# A nanobody against a CheY-like receiver domain

A single tryptophan sits in a loop near the C-terminus of the target, a CheY-like response regulator receiver domain protein from Aureimonas. At the other end of the chain, a helix mixes acidic and hydrophobic side chains.

Target sequence: MRILIVEDDALIAMDLEDIVQARTGAECLLAATVDQALAHVSQGVDFALLDVNLRPAGATSQPIAERLQAIGVRFAFVTANPDQIPANMRSVPHVQKPFHHSEIEKALPRTSGGNGGLPRYAKPEAGAWATSPRHQA

Starting nanobody: QVQLVESGGGVVQPGRSLRLSCAASGFPVRSYSMGWYRQAPGKQRELVAYISKFGGRTRYADSVKGRFTISRDNSKNTMYLQMNSLKPEDTAVYYCARINSGYYGSIYWGQGTQVTVSS

Backbone model:
């Protein structure tokens, strides 16, 4: 599973990546601009989290959202400004900033496993995801 | 009340090293994802180093990778940025930053410390 995260603040984007990877085990693709995001979409994504406003000032994720709808990829908005979600996309799920990490977890796609068990990301062999218990160690 | 206080900036020659400190109060540094941003004159702030609350995983901007190291000392409640092989393009105000772990989408900033790399 490949999840696109479109967020122009790098610290927020990396923290979102950590939440998504911990919950789903998905490969996360980060983009800060429309062009970066569309490049990832062209290579294939299964789900996306989109901020509405991006840089430079005045830029929005609307072209990304339109492309995802056109190819049938589901997504959610993560935004401080839900009123700026295009009117024809107001039925798309959104998480309003500021948010608790559990709200992101609820917006993520259900795993293909379908049962109520743990997330379907293939937890790496026990040593792999614990390979850096302390950075610089 | 959350406070972040940067120190350790200064004027140095190219190729030298500095260590920046971010003393935190009002929260334990081990519980938050944190980072160092820098802002050069006339430019936007950019993240240069990141440390995750999830096991202390680190990330770096390509422009500083291999030269800068982020770390934290939980017993001193302090985050550090070790900056080696400094270049004139590293000249900026450096800010430590924290994510609000209960409310993602906001960032708390320090006041900044100036780093100037010039001959």
């Amino acid at each position: 599973m490949r999840i696109l995260i479109v967020e122009d603040d790098a610290l927020i984007a990396m923290d979102l990546e950590d939440i998504v990877q911990a919950r789903t085990g998905a490969e996360c693709l980060l983009a800060a601009t429309v062009d970066q995001a569309l490049a990832h979409v062209s290579q294939g994504v299964d789900f996306a989290l989109l901020d509405v406003n991006l840089r430079p000032a005045g830029a929005t994720s609307q072209p990304i959202a339109e492309r995802l709808q056109a190819i049938g990829v589901r997504f959610a908005f993560v935004t401080a400004n839900p009123d700026q979600i295009p009117a024809n996309m107001r039925s798309v799920p959104h998480v309003q900033k500021p948010f608790h990490h559990s709200e992101i977890e609820k917006a993520l796609p259900r795993t293909s496993g379908g049962n109520g068990g743990l997330p379907r990301y293939a937890k790496p062999e026990a040593g792999a995801w614990a390979t850096s218990p302390r950075h610089q160690a | 009340q959350v406070q972040l206080v940067e120190s350790g900036g200064g004027v140095v020659q190219p190729g030298r090293s500095l260590r920046l400190s971010c003393a935190a109060s009002g929260f334990p540094v081990r519980s938050y994802s944190m980072g160092w941003y820098r802002q050069a004159p006339g430019k936007q702030r950019e993240l240069v180093a990141y440390i995750s609350k999830f096991g202390g995983r680190t990330r770096y901007a390509d422009s500083v990778k291999g030269r800068f190291t982020i770390s934290r000392d939980n017993s001193k409640n302090t985050m550090y940025l070790q900056m080696n092989s400094l270049k004139p393009e590293d000249t900026a105000v450096y800010y430590c930053a924290r994510i609000n772990s209960g409310y993602y989408g906001s960032i708390y900033w320090g006041q900044g410390t100036q780093v100037t790399v010039s001959s």

Nothing here is measured; all structures and effects come from a structure prediction model. Numbering runs sequentially along each chain, without an antibody scheme. Each mutant is built on and compared with the working design, the best one so far.

## CDR3

The first mutant swaps I to V at position 107, in a starting nanobody too uncertainly placed to assign contacts. The swap is predicted to be neutral. Placement remains uncertain with the smaller side chain, and isoleucine stays.

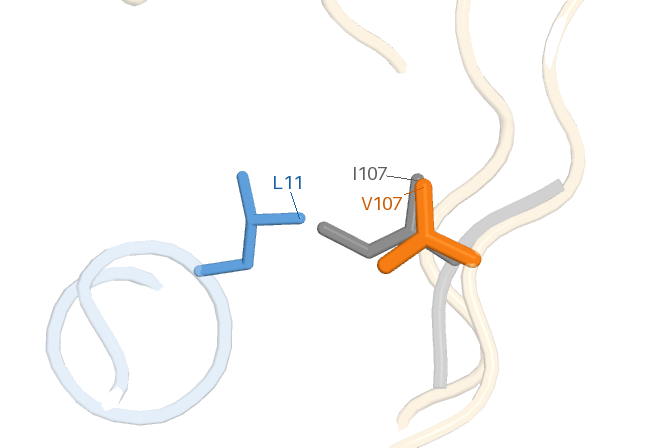
I to V at position 107 near target L11, with the old side chain gray, the new one orange and target residues blue. The close-ups each come from a single predicted structure, whose polar contacts are dashed; only those that persist from model to model count as bonds in the text.

Next come Y to D at position 103 and Y to G at position 104, neither tyrosine having assignable contacts. The predicted effect is positive, and both are kept. The nanobody now docks, with G104 hydrogen-bonding to target F99, backbone to backbone, and D103 grazing target P98 and F99. Glycine may let the main chains approach, though neither swap is tested alone.

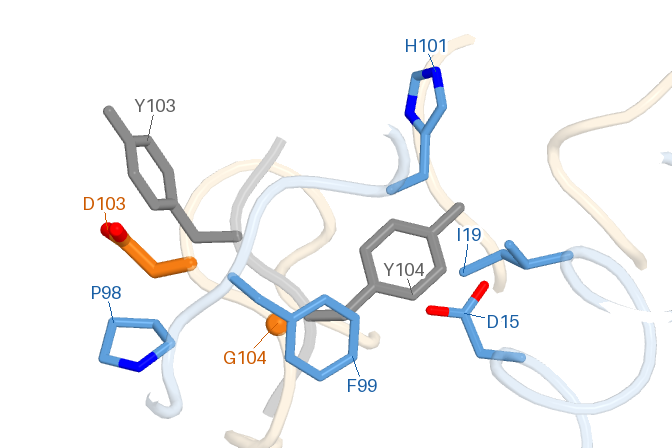
Y to D at position 103 and Y to G at position 104, with target D15, I19, P98, F99 and H101.

S to G at position 101 and D to Y at position 103 replace two residues that brush target F99. The pair is predicted to be neutral and is dropped. Y103 rests against target P98, but contacts with target D15 and D18 disappear elsewhere, perhaps cancelling the gain.

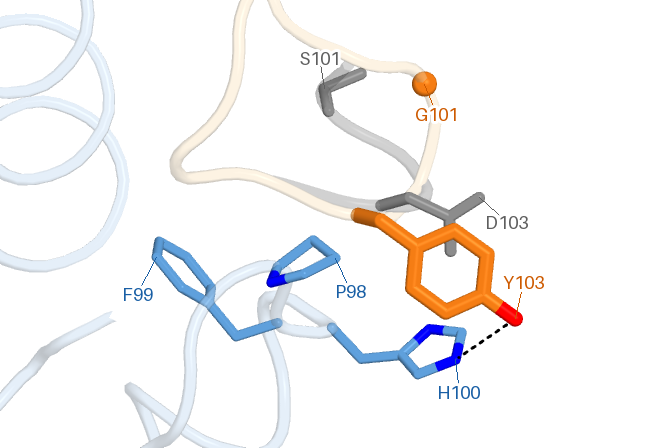
S to G at position 101 and D to Y at position 103, with target P98, F99 and H100.

## Facing the acidic helix

P to T at position 28 alters a CDR1 residue with no lasting contact, while K to R at position 53, in CDR2, replaces a salt-bridge partner of target D15. The modelled interface improves, and both carry forward. The pose shifts, with R53 keeping the bridge and T28 unengaged. Arginine's broader charged group may suit the carboxylate, but a contribution from position 28 cannot be excluded.

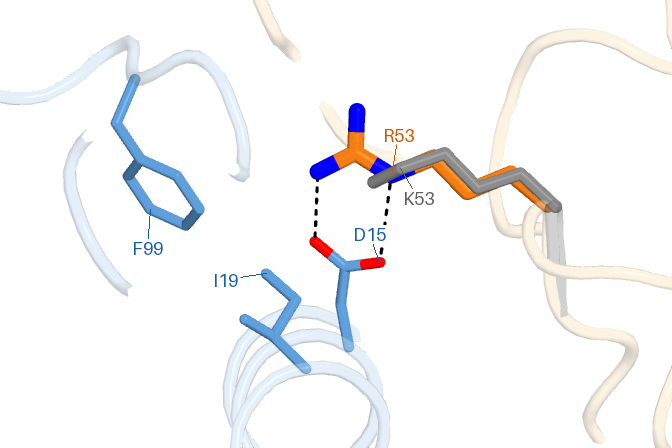
K to R at position 53, with target D15, I19 and F99.

Binder S33 in CDR1 and S52 in CDR2 hydrogen-bond to target D15 and D18, respectively. Swapping S to Y at position 33 and S to W at position 52 is predicted to be strongly deleterious. No reliable docking remains, probably because large rings cannot fit where small hydroxyls meet the helix.

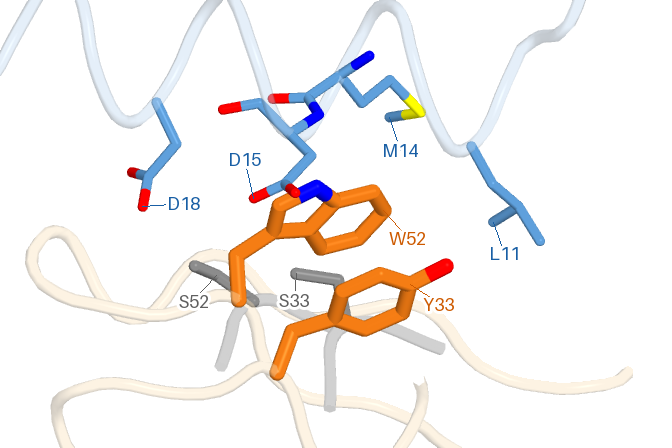
S to Y at position 33 and S to W at position 52, with target L11, M14, D15 and D18.

The next mutant pairs T to M at position 58, an unengaged CDR2 site, with I to D at position 99, where CDR3 lies against target L11, I12 and D15. The predicted effect is negative. M58 finds no partner, while D99 loses target I12 and brings its charge close to target D15. Repulsion and poorer hydrophobic packing are the likely costs, despite a new salt bridge from binder R59 to target D18.

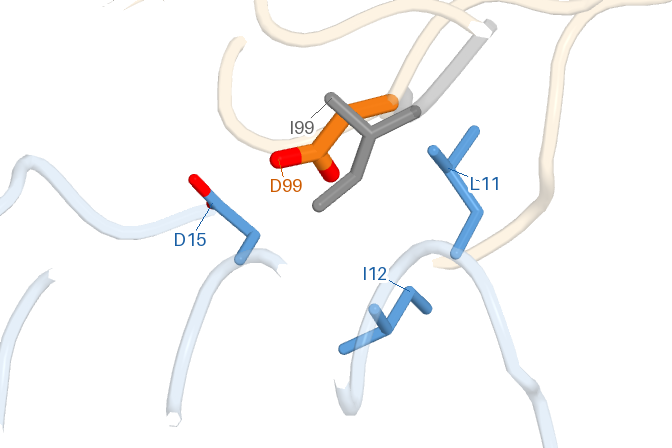
I to D at position 99, with target L11, I12 and D15.

In CDR2, Y50 covers target L11, M14 and D18, hydrogen-bonding to D18 and the M14 backbone. Y to I at position 50 comes with R to F at position 53, the partner of target D15. Together they are predicted to destabilize the complex severely. Docking becomes uncertain, plausibly because neither new side chain can pair with an acid.

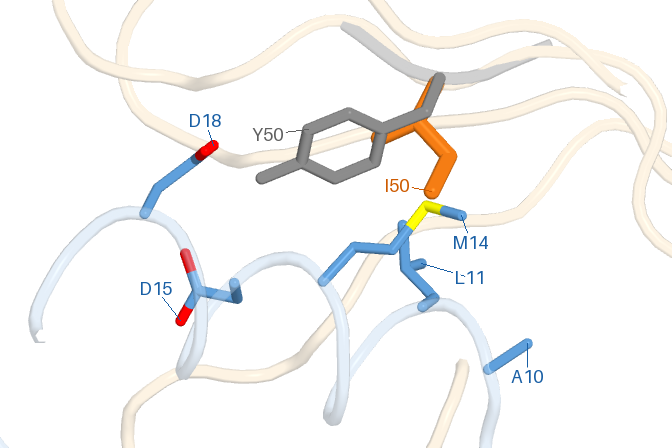
Y to I at position 50, with target A10, L11, M14, D15 and D18.

Y to K at position 50 changes that same helix-covering tyrosine alone. The modelled interface deteriorates sharply, leaving no dependable pose. Even beside acids, a positive charge apparently cannot replace the ring and hydroxyl.

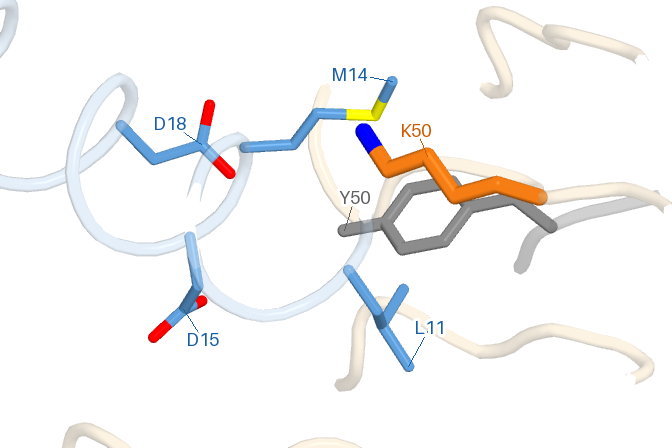
Y to K at position 50, with target L11, M14, D15 and D18.

## CDR2 and its surroundings

G to N at position 55, which has no stable contact, is combined with S to G at position 101, now grazing target P98. This is predicted to be beneficial, and both join the working design. G101 still grazes that proline, while N55 meets target Y121 and A122 and hydrogen-bonds to the latter's backbone. Binder Y60 and K65 also reach target G127 and A128. Engaging this C-terminal stretch may explain the gain, although the swaps are not separated.

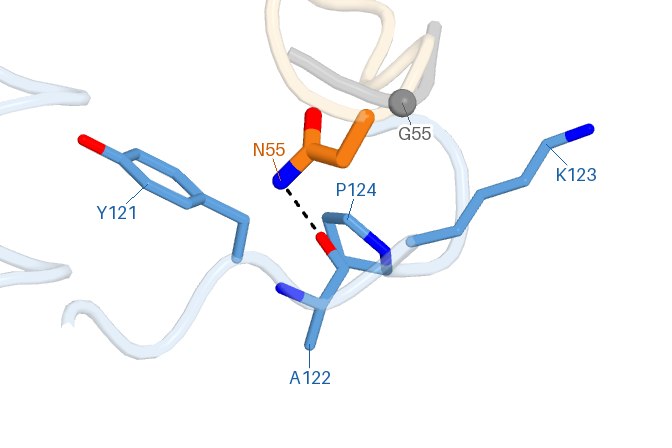
G to N at position 55, with target Y121, A122, K123 and P124.

F to I at position 54 replaces a ring lying against target D18, I19, H101 and Y121. The swap is predicted to stabilize the complex and is retained. I54 holds the first three contacts in a shifted pose, while those with target Y121, G127 and A128 are lost. A smaller, branched side chain may seat better against the helices, and those C-terminal contacts seem dispensable.

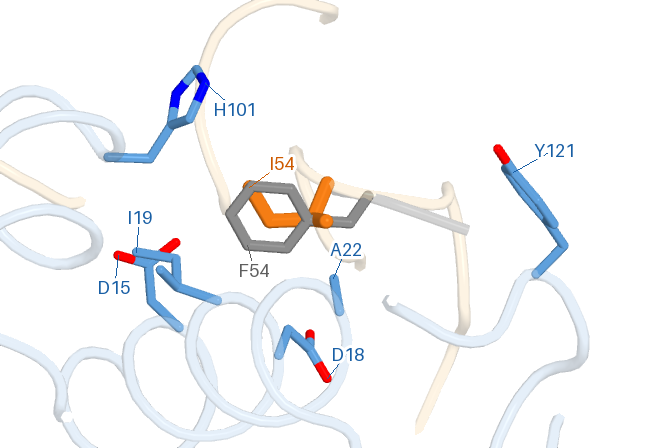
F to I at position 54, with target D15, D18, I19, A22, H101 and Y121.

Binder N55 now only skims target D18. With N to R at position 55, the predicted effect is strongly negative. The nanobody moves and arginine finds no steady partner; losing so light a contact does not explain the size of the penalty.

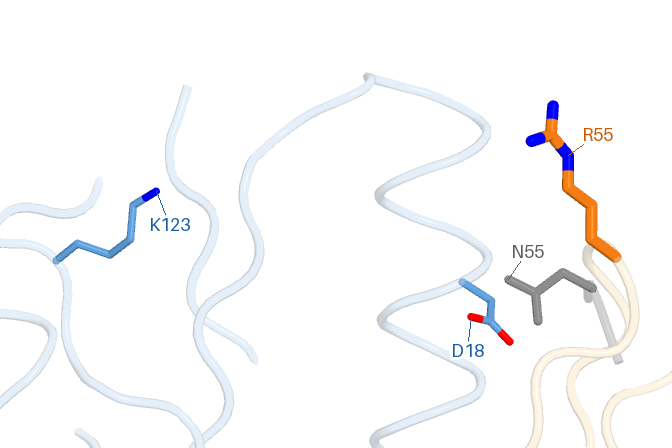
N to R at position 55, with target D18 and K123.

R to Y at position 53 changes the residue bridging to target D15. It comes with N to G at position 100, where the CDR3 asparagine leans on target P98 and hydrogen-bonds to the target F99 backbone. The mutant is predicted to be highly deleterious. In an altered pose, Y53 meets target H101, G100 scarcely reaches target P98, and Y50 loses a hydrogen bond it had acquired to the target D15 backbone. Removing two polar anchors probably accounts for this, in unknown shares.

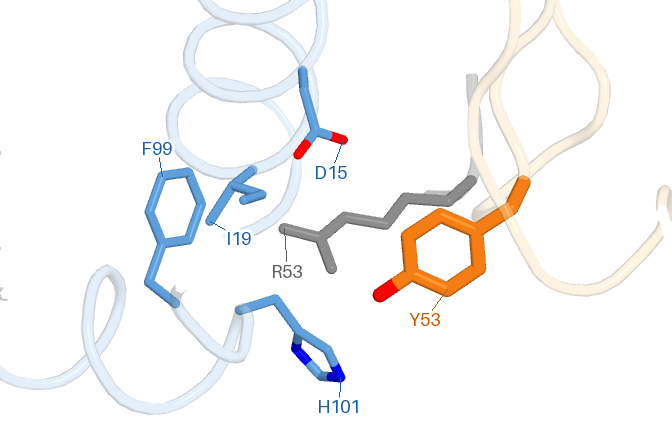
R to Y at position 53, with target D15, I19, F99 and H101.

Y to T at position 50 revisits the tyrosine bonded to target D18 and the M14 and D15 backbone. The modelled interface deteriorates greatly. T50 still touches target L11 and M14 but makes none of those bonds; the pose shifts, and binder N100 loses its bond to target F99. Threonine's hydroxyl presumably lacks the reach.

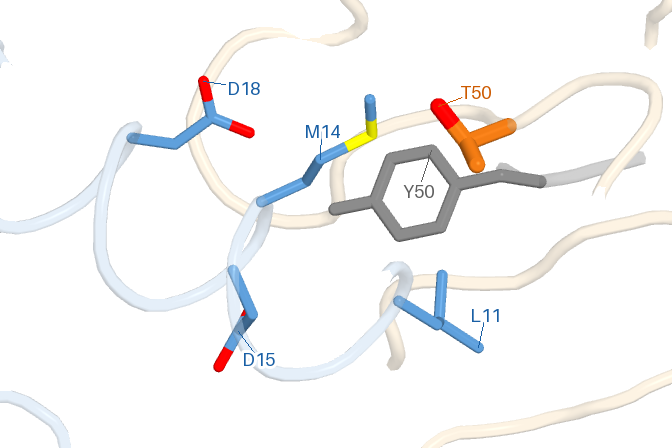
Y to T at position 50, with target L11, M14, D15 and D18.

## Opposite the target's P98–F99 loop

S to D at position 31, an unengaged CDR1 site, accompanies N to T at position 100, the partner of target P98 and F99. The predicted effect is negative. D31 makes no lasting contact, and T100 only brushes target P98, suggesting that threonine is too short to supply the backbone hydrogen bond.

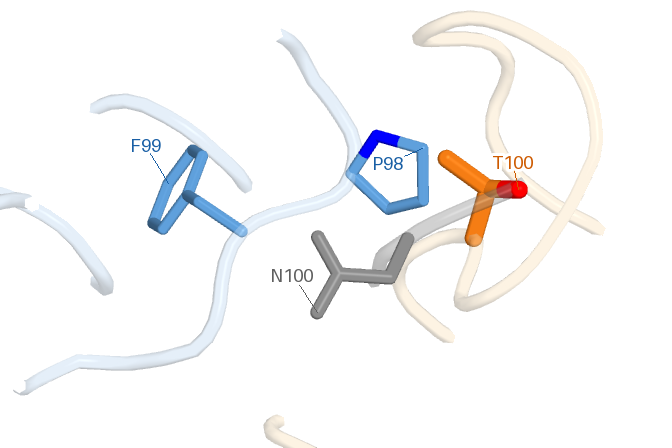
N to T at position 100, with target P98 and F99.

T to P at position 28 restores the original residue at a site without contacts, while N to D at position 100 replaces the same loop-bound amide. The pair is predicted to destabilize the complex. P28 stays unengaged, and D100 merely grazes target P98 and F99. Aspartate matches asparagine in size but its side chain cannot donate a hydrogen bond, which may be the problem.

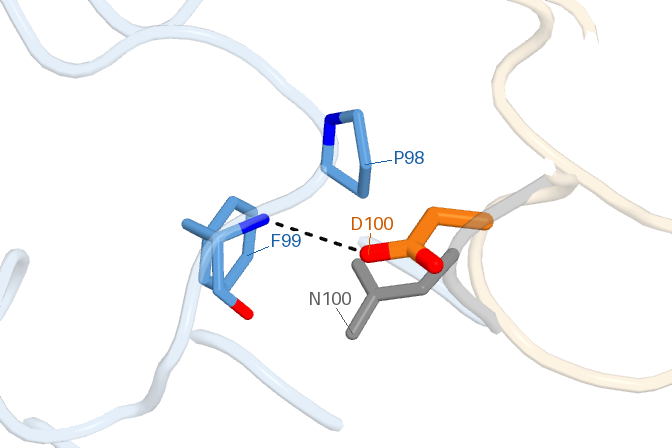
N to D at position 100, with target P98 and F99.

I to G at position 54 removes the side chain touching target D18, I19 and H101, alongside N to D at position 100 opposite the loop. This is predicted to be strongly deleterious. Neither new residue holds a contact, and the shifted pose costs binder Y50 and S52 a hydrogen bond each, although R53 gains one to target H101. Lost packing at position 54 probably compounds the loss of the amide.

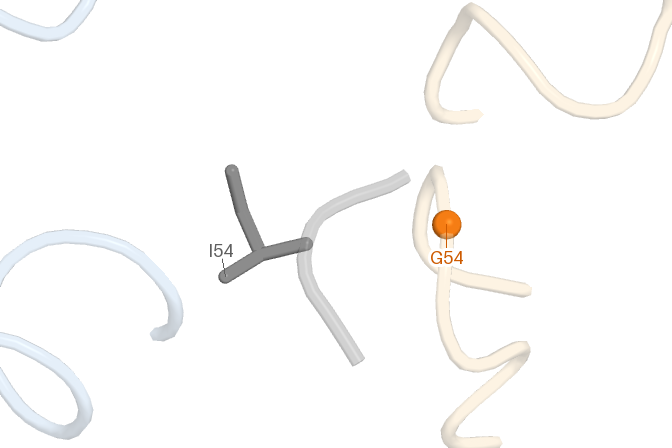
I to G at position 54, with no target residue near enough to draw.

## What the target wants

The best design is the one reached with F to I at position 54. It also carries T28, R53, N55, G101, D103 and G104, and its modelled interface is confidently placed and greatly improved over the start.

Final sequence: QVQLVESGGGVVQPGRSLRLSCAASGFTVRSYSMGWYRQAPGKQRELVAYISRINGRTRYADSVKGRFTISRDNSKNTMYLQMNSLKPEDTAVYYCARINGGDGGSIYWGQGTQVTVSS

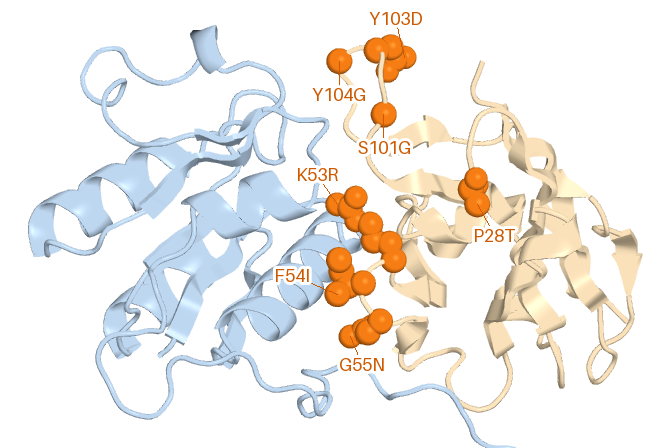
The final complex, with the target pale blue, the binder pale orange and side chains that differ from the start as orange spheres.

The predictions favor a binder that satisfies the helix's acids while covering its hydrophobic residues. Tyrosine at position 50 does both, and no replacement tried is tolerated. Around it, small hydroxyls at 33 and 52 bond to target D15 and D18, arginine at 53 pairs with target D15, and arginine at 59 pairs with target E17 and D18.

Isoleucine is favored at 54, against target I19 and H101, and at 99, against target I12. Binder Y37, L47 and I107 extend the packing over target L11, M14 and the lone tryptophan, W129. At the target's P98–F99 loop, the predictions favor asparagine at 100, with binder S106 bonding to target K97 nearby.

They disfavor paired bulky rings at 33 and 52, an acid at 99, arginine at 55 and glycine at 54, as well as aromatics at 53 or loss of the amide at 100. Of these, only arginine at 55 is tested alone.